Edits to a minibinder against the Actinomycetes protein associated with RNases G and E

The starting design is a 74-residue minibinder that lays its first helix and the preceding loop across strands of its target, the Actinomycetes protein associated with RNases G and E.

Target: MRIGVQKGKWPLPGTNAPRLAAEWDARILGADEFGTWLFSREGEVHRKADGTSVTLPSDGVQLLPRDGWWAAWWWRNDRWIGVDICTPPTLGVSGWSYIDLELDLVRFADGTVLLVDEEEFEQTVAECMVPQAVITAARTAASDLQTRLASATEPIIPRGWEWLKRA

Starting design: MGNFKVLELKLDGDKATVYVFHKSDAFDKIISYLVKAYLFKEGYKASEVSVELLSKNGKSANYKVKAKIRPANQ

In silico complex, binder last:
């Protein structure tokens, strides 16, 4: 009922392997038409590549979408939604993996949506020589999710709170 | 935002220092995002944000948040 998740970073020029950014184990809640839902409990530890760790301050659920260049979290504390723009999450023998592209969205409890770290994304794109197809996919996903998260009728918003309530 | 209060905003050129109170346990990341949203409403885009925990009382905490700012004009 638990599965590994690995978040990577785009490789530096002259290397051929993604760098590990973070890893953790999560509880599988289930799947629906939007994708796979995972749960992480307050107090669980997410391991970072530099040997440090983060102790979670809140329960949260993560959506790994069936198709899309993103992954999203619903956090119980402050009731905020965080979106990582990333390569499409893939399920392998060691669990889920994706590469974070350094572009994020946040939806606050009051419904305000903000695209964050845009400058960091531009710097990463240039520094790592990210292919144009990946840049285009990331920007398209960010624009799409920004519109969707601002919509009062976006179905993933209440769906994530429902999964979190049942977890 | 319900768990979040700005106690003081200090502006000095292209730098802002924001003192905030937050009622629940939180990632530094969400504190940073809440301050970025606050500064945007005040007319600024923020970058190079750093979050310093000043004090903690149970799940509540006070933070000193520093940022580089520029006008949010188009």
């Amino acid at each position: 009922m638990r599965i590994g998740v690995q978040k990577g970073k785009w490789p530096l020029p002259g290397t051929n392997a993604p760098r590990l950014a973070a890893e953790w184990d999560a509880r599988i809640l289930g799947a629906d038409e939007f994708g796979t839902w995972l749960f992480s409990r307050e107090g669980e530890v997410h391991r970072k590549a530099d040997g440090t760790s983060v102790t979670l301050p809140s329960d949260g659920v993560q959506l790994l979408p069936r198709d899309g260049w993103w992954a999203a979290w619903w956090w119980r504390n402050d009731r905020w939604i965080g979106v990582d723009i990333c390569t499409p999450p893939t399920l392998g023998v060691s669990g889920w993996s994706y590469i974070d592209l350094e572009l994020d969205l946040v939806r606050f409890a009051d419904g305000t949506v903000l695209l964050v770290d845009e400058e960091e994304f531009e710097q990463t794109v240039a520094e790592c020589m990210v292919p144009q197809a990946v840049i285009t996919a990331a920007r398209t996903a960010a624009s799409d999710l920004q519109t969707r998260l601002a919509s009062a009728t976006e179905p993933i918003i209440p769906r994530g709170w429902e999964w979190l309530k049942r977890a | 935002m319900g768990n979040f209060k700005v106690l003081e905003l200090k502006l000095d050129g292209d730098k802002a220092t924001v003192y905030v109170f937050h009622k629940s346990d939180a990632f530094d990341k969400i504190i940073s995002y809440l301050v970025k949203a606050y500064l945007f409403k005040e007319g600024y885009k923020a970058s190079e944000v750093s979050v310093e925990l000043l004090s903690k009382n149970g799940k509540s905490a006070n933070y000193k948040v520093k940022a580089k700012i520029r006008p949010a004009n188009q």

Binder F27 sits among the target's V54, L56, P57, W75 and W80, while helix residues I30, Y33, L34 and A37 cover a patch formed by target W80, V106, F108 and V116. Around this core, binder N3 and H22 hydrogen-bond to target D78, and binder K36, K59 and R70 form salt bridges with target D117, E42 and E119, respectively. Every structure and binding effect here is computed, not measured. Each trial is compared with the working design, meaning the best one so far.

1. With N3R/I30V, predicted affinity for the target drops. The variant cannot be placed reliably, so its contacts are unknown. Arginine may disturb the hydrogen bond to target D78, or valine may fall short of target W80 and F108, but the two effects cannot be separated.

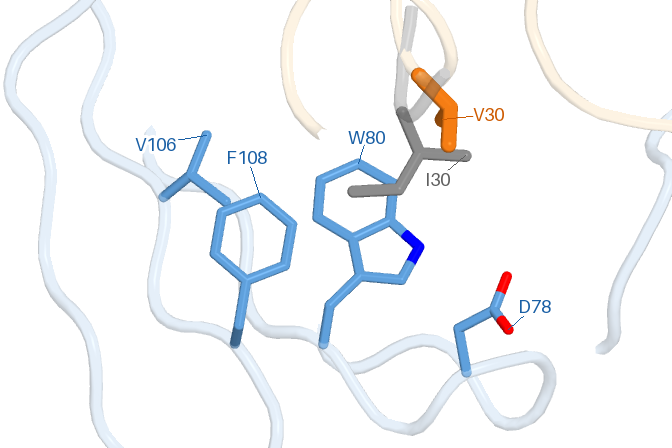
I30V near target D78, W80, V106 and F108, with the old side chain gray, the new one orange and target residues blue. Only one of the repeated predictions is pictured each time, with dashes for its possible hydrogen bonds; the discussion ignores those that don't recur across predictions.

2. For S24Y, the predicted change in binding is a decrease. The loop serine grazes target N77 and D78, and tyrosine grazes only D78. Binder K29 gains salt bridges to target D84 and D104, but binder D25 loses its backbone hydrogen bond to target N77, suggesting that the bulky ring shifts the loop.

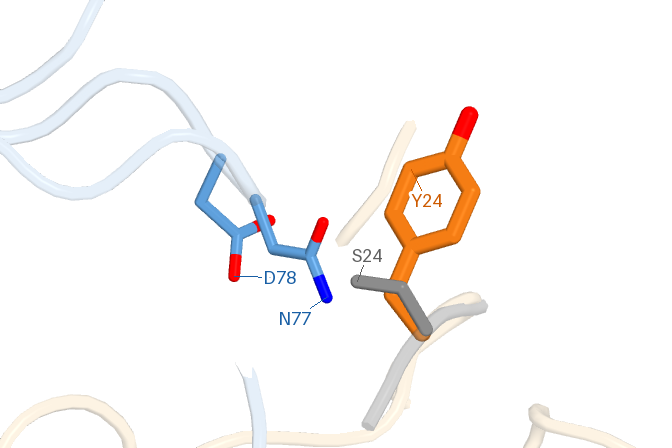
S24Y beside target N77 and D78.

3. K36L is worth a look, because it is predicted to impair binding. The helix gives up its salt bridge to target D117, and leucine only brushes target L114 and V116, apparently too little in exchange.

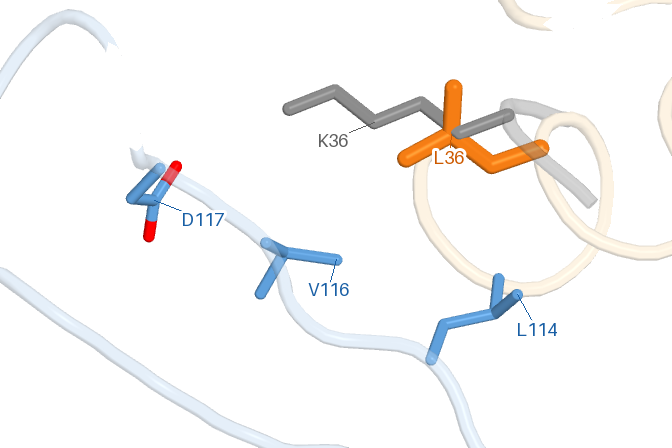
K36L with target L114, V116 and D117.

4. The D25G variant shows reduced binding in the prediction. Although the aspartate lies near the like charge of target E42, it also rests against target P57 and makes a backbone hydrogen bond to N77. No dependable pose emerges with glycine, which may leave the loop too flexible.

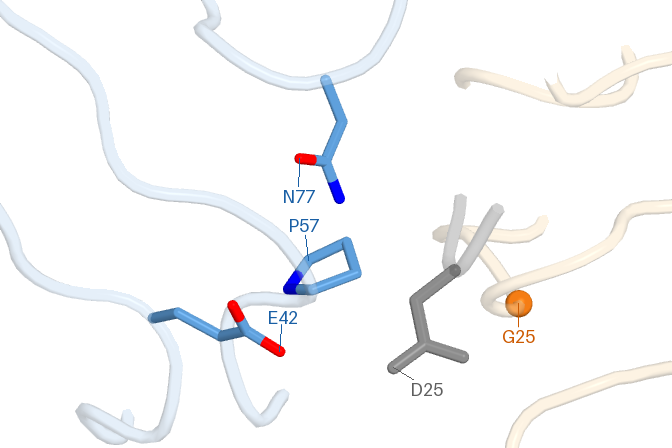
D25G with target E42, P57 and N77.

5. It seems from the modelling that H22D/F27Y binds far less strongly than the working design. Its placement is uncertain. Aspartate could repel target D78, the histidine's hydrogen-bond partner, and tyrosine brings a hydroxyl to the largely nonpolar pocket by target W75 and W80. Either or both could be responsible.

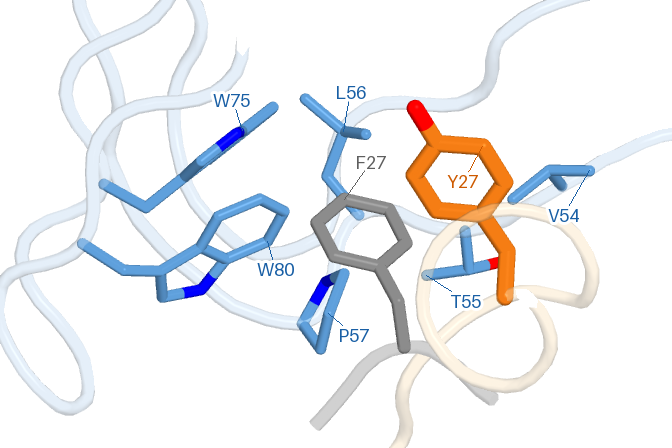
F27Y among target V54, L56, P57, W75 and W80.

6. With R70K, affinity is expected to stay about where it is. Arginine on the fifth strand pairs with target E119, whereas lysine finds no lasting partner. That salt bridge probably contributes little, as is common for exposed ones, and the working design keeps R70.

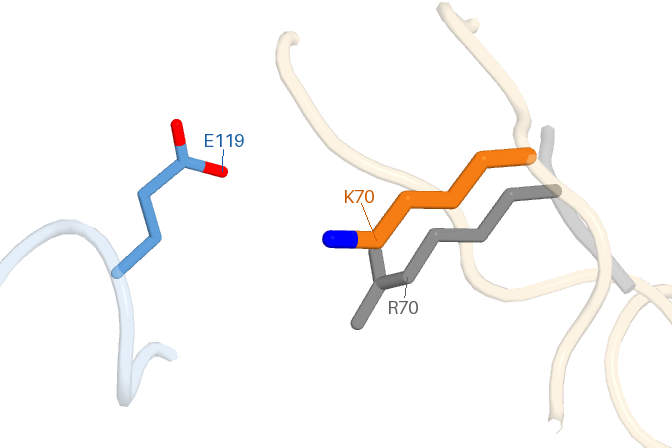
R70K and target E119.

7. For H22N, the computed change in binding is a large decrease. Histidine on the second strand hydrogen-bonds to target D78, and the asparagine variant has no trustworthy pose. Since asparagine can also donate hydrogen bonds, the ring's reach or shape probably matters as well.

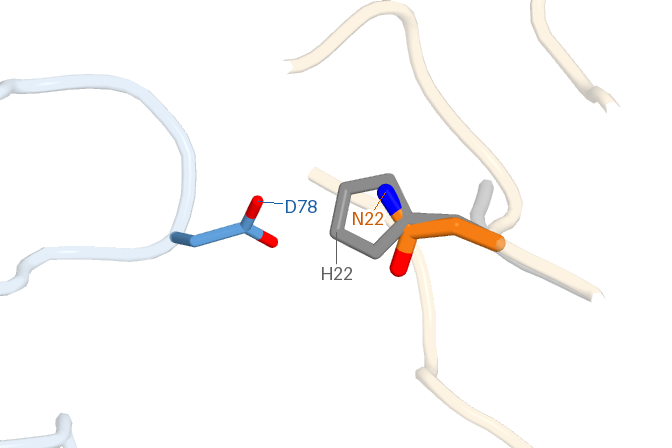
H22N and target D78.

8. S47K is worth a look, because it hardly moves predicted binding. Serine on the third strand only skims target E119, while lysine lies against it. The closer contact brings no salt bridge despite the opposite charges, and the edit is not kept.

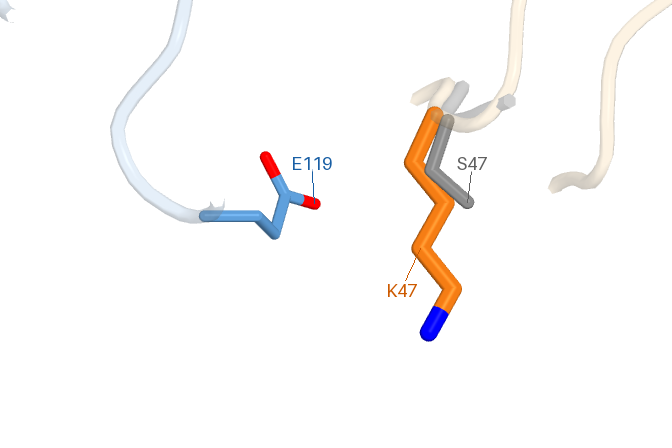
S47K beside target E119.

9. The A26I/K29L variant shows greatly reduced predicted binding and cannot be positioned with confidence. Binder A26 lightly touches target P57 and D78, as binder K29 does W80 and D104, so the old contacts explain little. Isoleucine might crowd the loop, or leucine might remove a useful charge near D104.

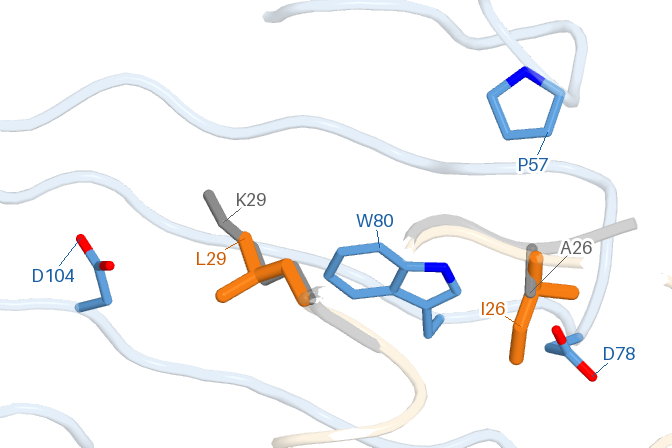
A26I/K29L laid onto the earlier design's pose, with target P57, D78, W80 and D104.

10. F27M seems, as modelled, to bind less strongly than the working design. Methionine still meets target P57 and W75 but loses V54, L56 and W80. A slim, flexible chain apparently fills this pocket less well than a flat ring.

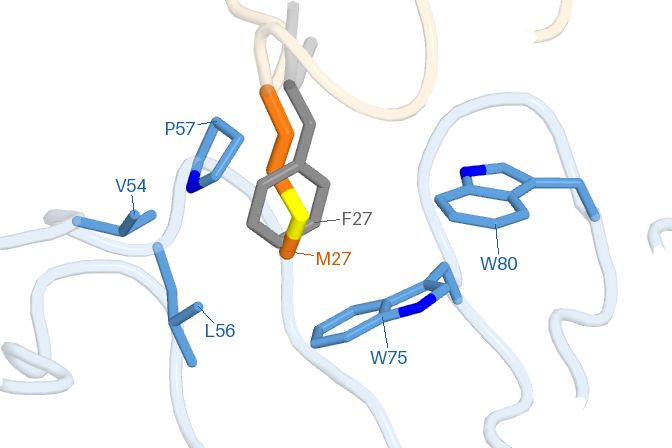
F27M among target V54, L56, P57, W75 and W80.

11. With F27E/K36R, predicted affinity falls sharply, and no reliable pose is found. Arginine could in principle preserve the salt bridge to target D117, whereas glutamate puts a charge where phenylalanine meets nonpolar side chains. Chemistry makes F27E the likelier cause, though this trial does not isolate it.

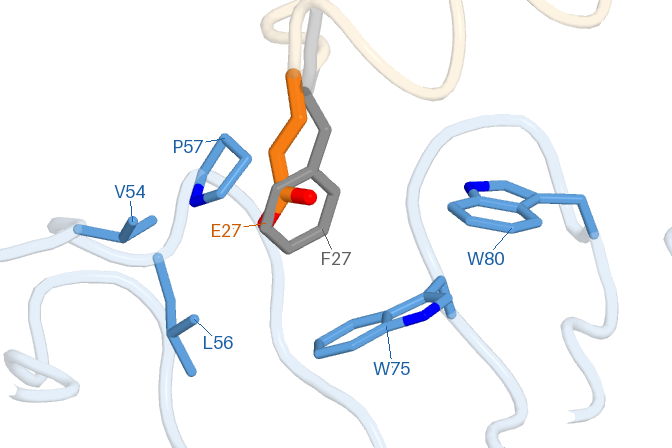
F27E laid onto the earlier design's pose, with target V54, L56, P57, W75 and W80.

12. For I30Q, the predicted change in binding is a large increase. Isoleucine leans on target W80 and F108. Glutamine keeps the W80 contact and hydrogen-bonds to target N77 and D78, so it appears to suit the boundary between an aromatic patch and a polar loop. Elsewhere, binder N3 settles against target D78, binder K41 pairs with target D110, and binder Y33 trades contact with target F108 for a hydrogen bond to D117. This variant becomes the working design.

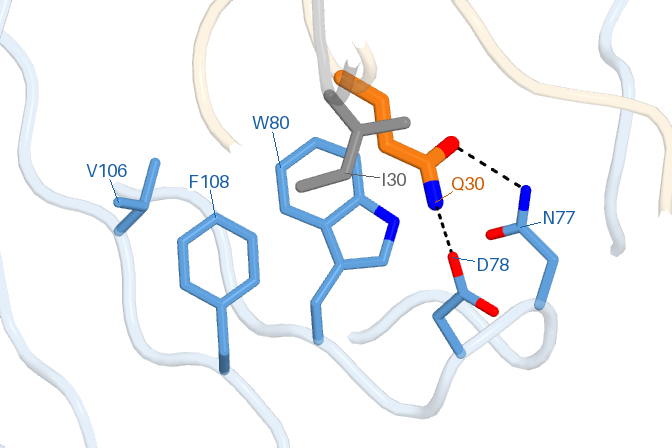
I30Q with target N77, D78, W80, V106 and F108.

13. F40L/E48N is worth a look, because it improves predicted binding. Leucine retains little of phenylalanine's contact with target L114, while N48 makes a backbone hydrogen bond to target E120 where glutamate had no stable partner. Binder Y33 regains target F108 and lets go of D117, and binder K41 loses its bridge to target D110. Removing a negative charge near the target's E118, E119 and E120 may help, but neither edit is tested alone. Both are carried forward.

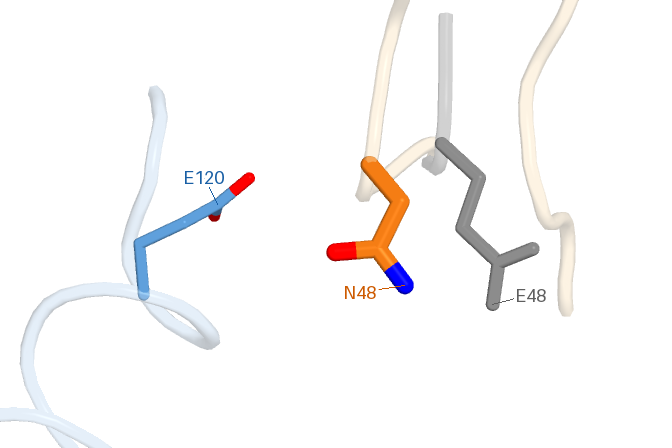
E48N and target E120.

14. The L34V variant shows reduced binding in the model. Both side chains touch target F108, and the contact lost is between binder M1 and target D110. That hardly settles the cause, though valine is shorter and generally less suited to a helix.

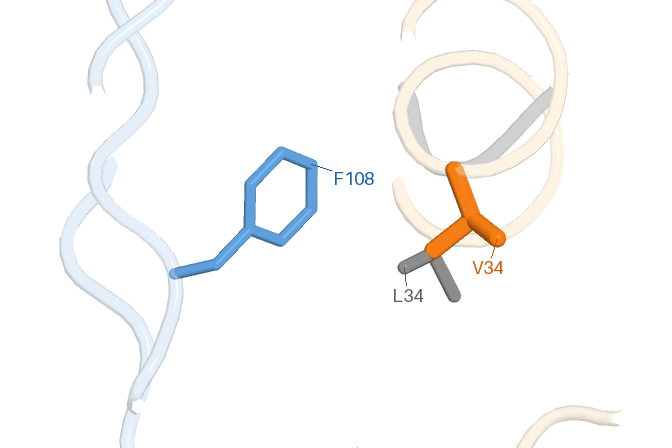
L34V beside target F108.

15. It seems from the prediction that F27I binds far less strongly than the working design. Isoleucine holds on to target V54 and P57 but misses L56, W75 and W80, and binder Y33 comes away from target F108. As with methionine, hydrophobicity alone appears insufficient here.

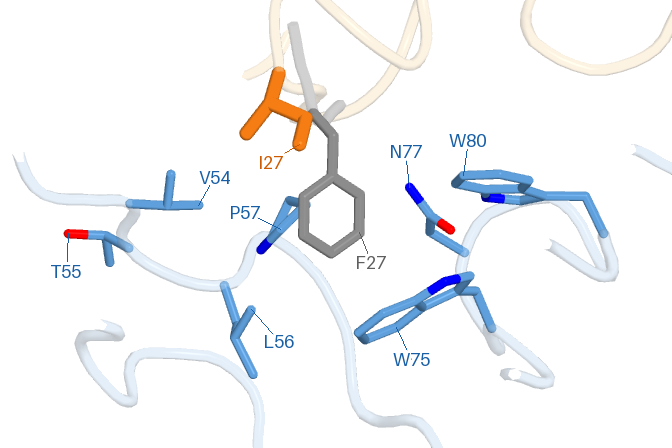
F27I among target V54, L56, P57, W75, N77 and W80.

16. With K36H, affinity for the target is expected to rise. Lysine in the working design lies against target V116 and bridges to D117, and histidine keeps only the V116 contact. Binder Y33 gains packing against target D104, while binder M1 leaves target D110. The salt bridge thus looks dispensable in this setting. Histidine may fit against V116 better than leucine does in trial 3, although the backgrounds differ. K36H joins the working design.

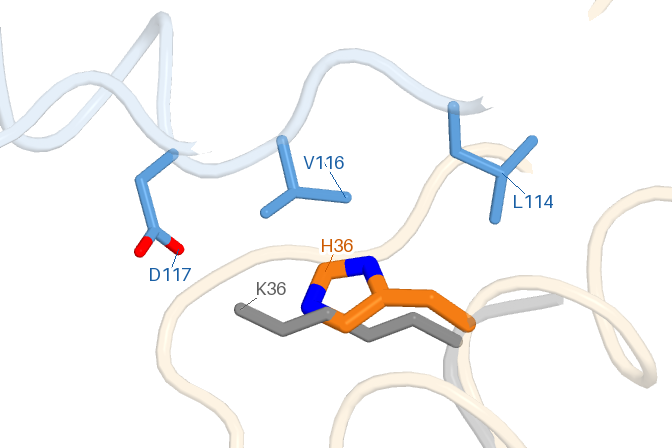
K36H with target L114, V116 and D117.

17. For S47H, the computed change in binding is essentially none. Serine by now rests against target E119, and histidine adds a hydrogen bond to it. Such a bond may merely replace one to water, and S47 stays.

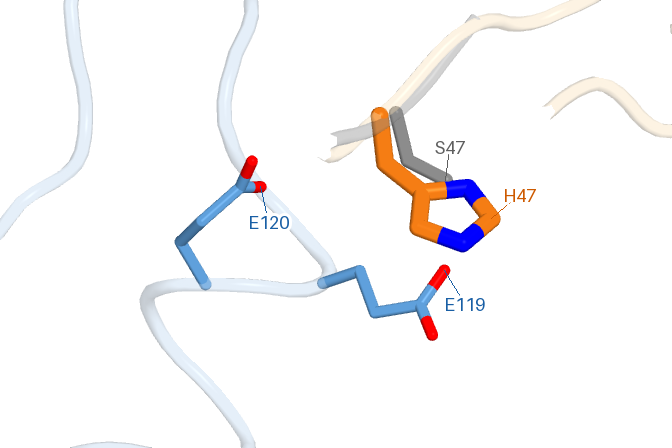
S47H with target E119 and E120.

18. F27I is worth a second look, now alongside H36, because it again impairs predicted binding, though less severely. Phenylalanine here contacts target L56, P57, W75 and W80, while isoleucine reaches V54, P57 and W80. A new hydrogen bond from binder Q30 to target W80 apparently cannot make up for losing L56 and W75, so F27 stays.

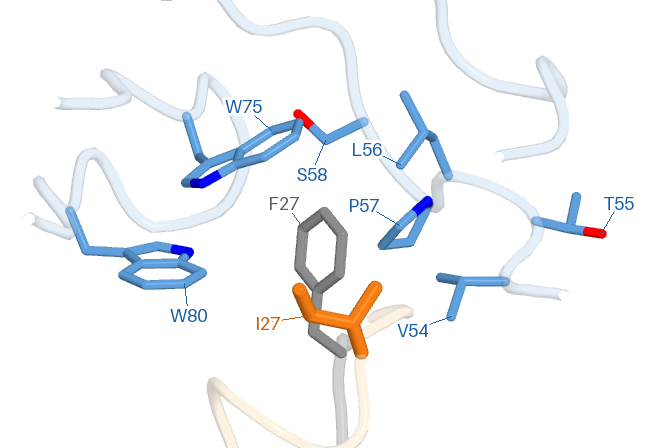
F27I among target V54, L56, P57, S58, W75 and W80.

The best design of the series carries I30Q/K36H/F40L/E48N. It ranks far above the start in predicted binding, and its interface is modelled with confidence.

Final design: MGNFKVLELKLDGDKATVYVFHKSDAFDKQISYLVHAYLLKEGYKASNVSVELLSKNGKSANYKVKAKIRPANQ

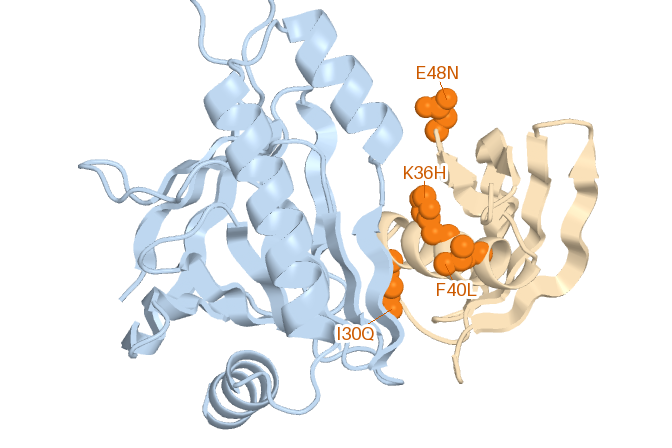
The whole final complex, with the target pale blue, the binder pale orange and side chains that differ from the start as orange spheres.

Against this target, the predictions favor a nonpolar core with well-placed hydrogen bonds at its edge. Binder position 27 does best as phenylalanine, set against target L56, P57, W75 and W80. Binder Y33, L34 and A37 cover the patch around target F108, with leucine preferred to valine at 34 and the other two untested. The target's N77 and D78 loop is best served by glutamine at binder position 30 and histidine at 22. Histidine is also favored at 36, against target V116, and binder L40 and N48 are favored as a pair.

The predictions argue against nonaromatic replacements at binder position 27, asparagine at 22, tyrosine at 24, glycine at 25, leucine at 36 and the combination A26I/K29L. Adjusting contacts to target E119 from binder positions 47 or 70 makes little difference to predicted binding.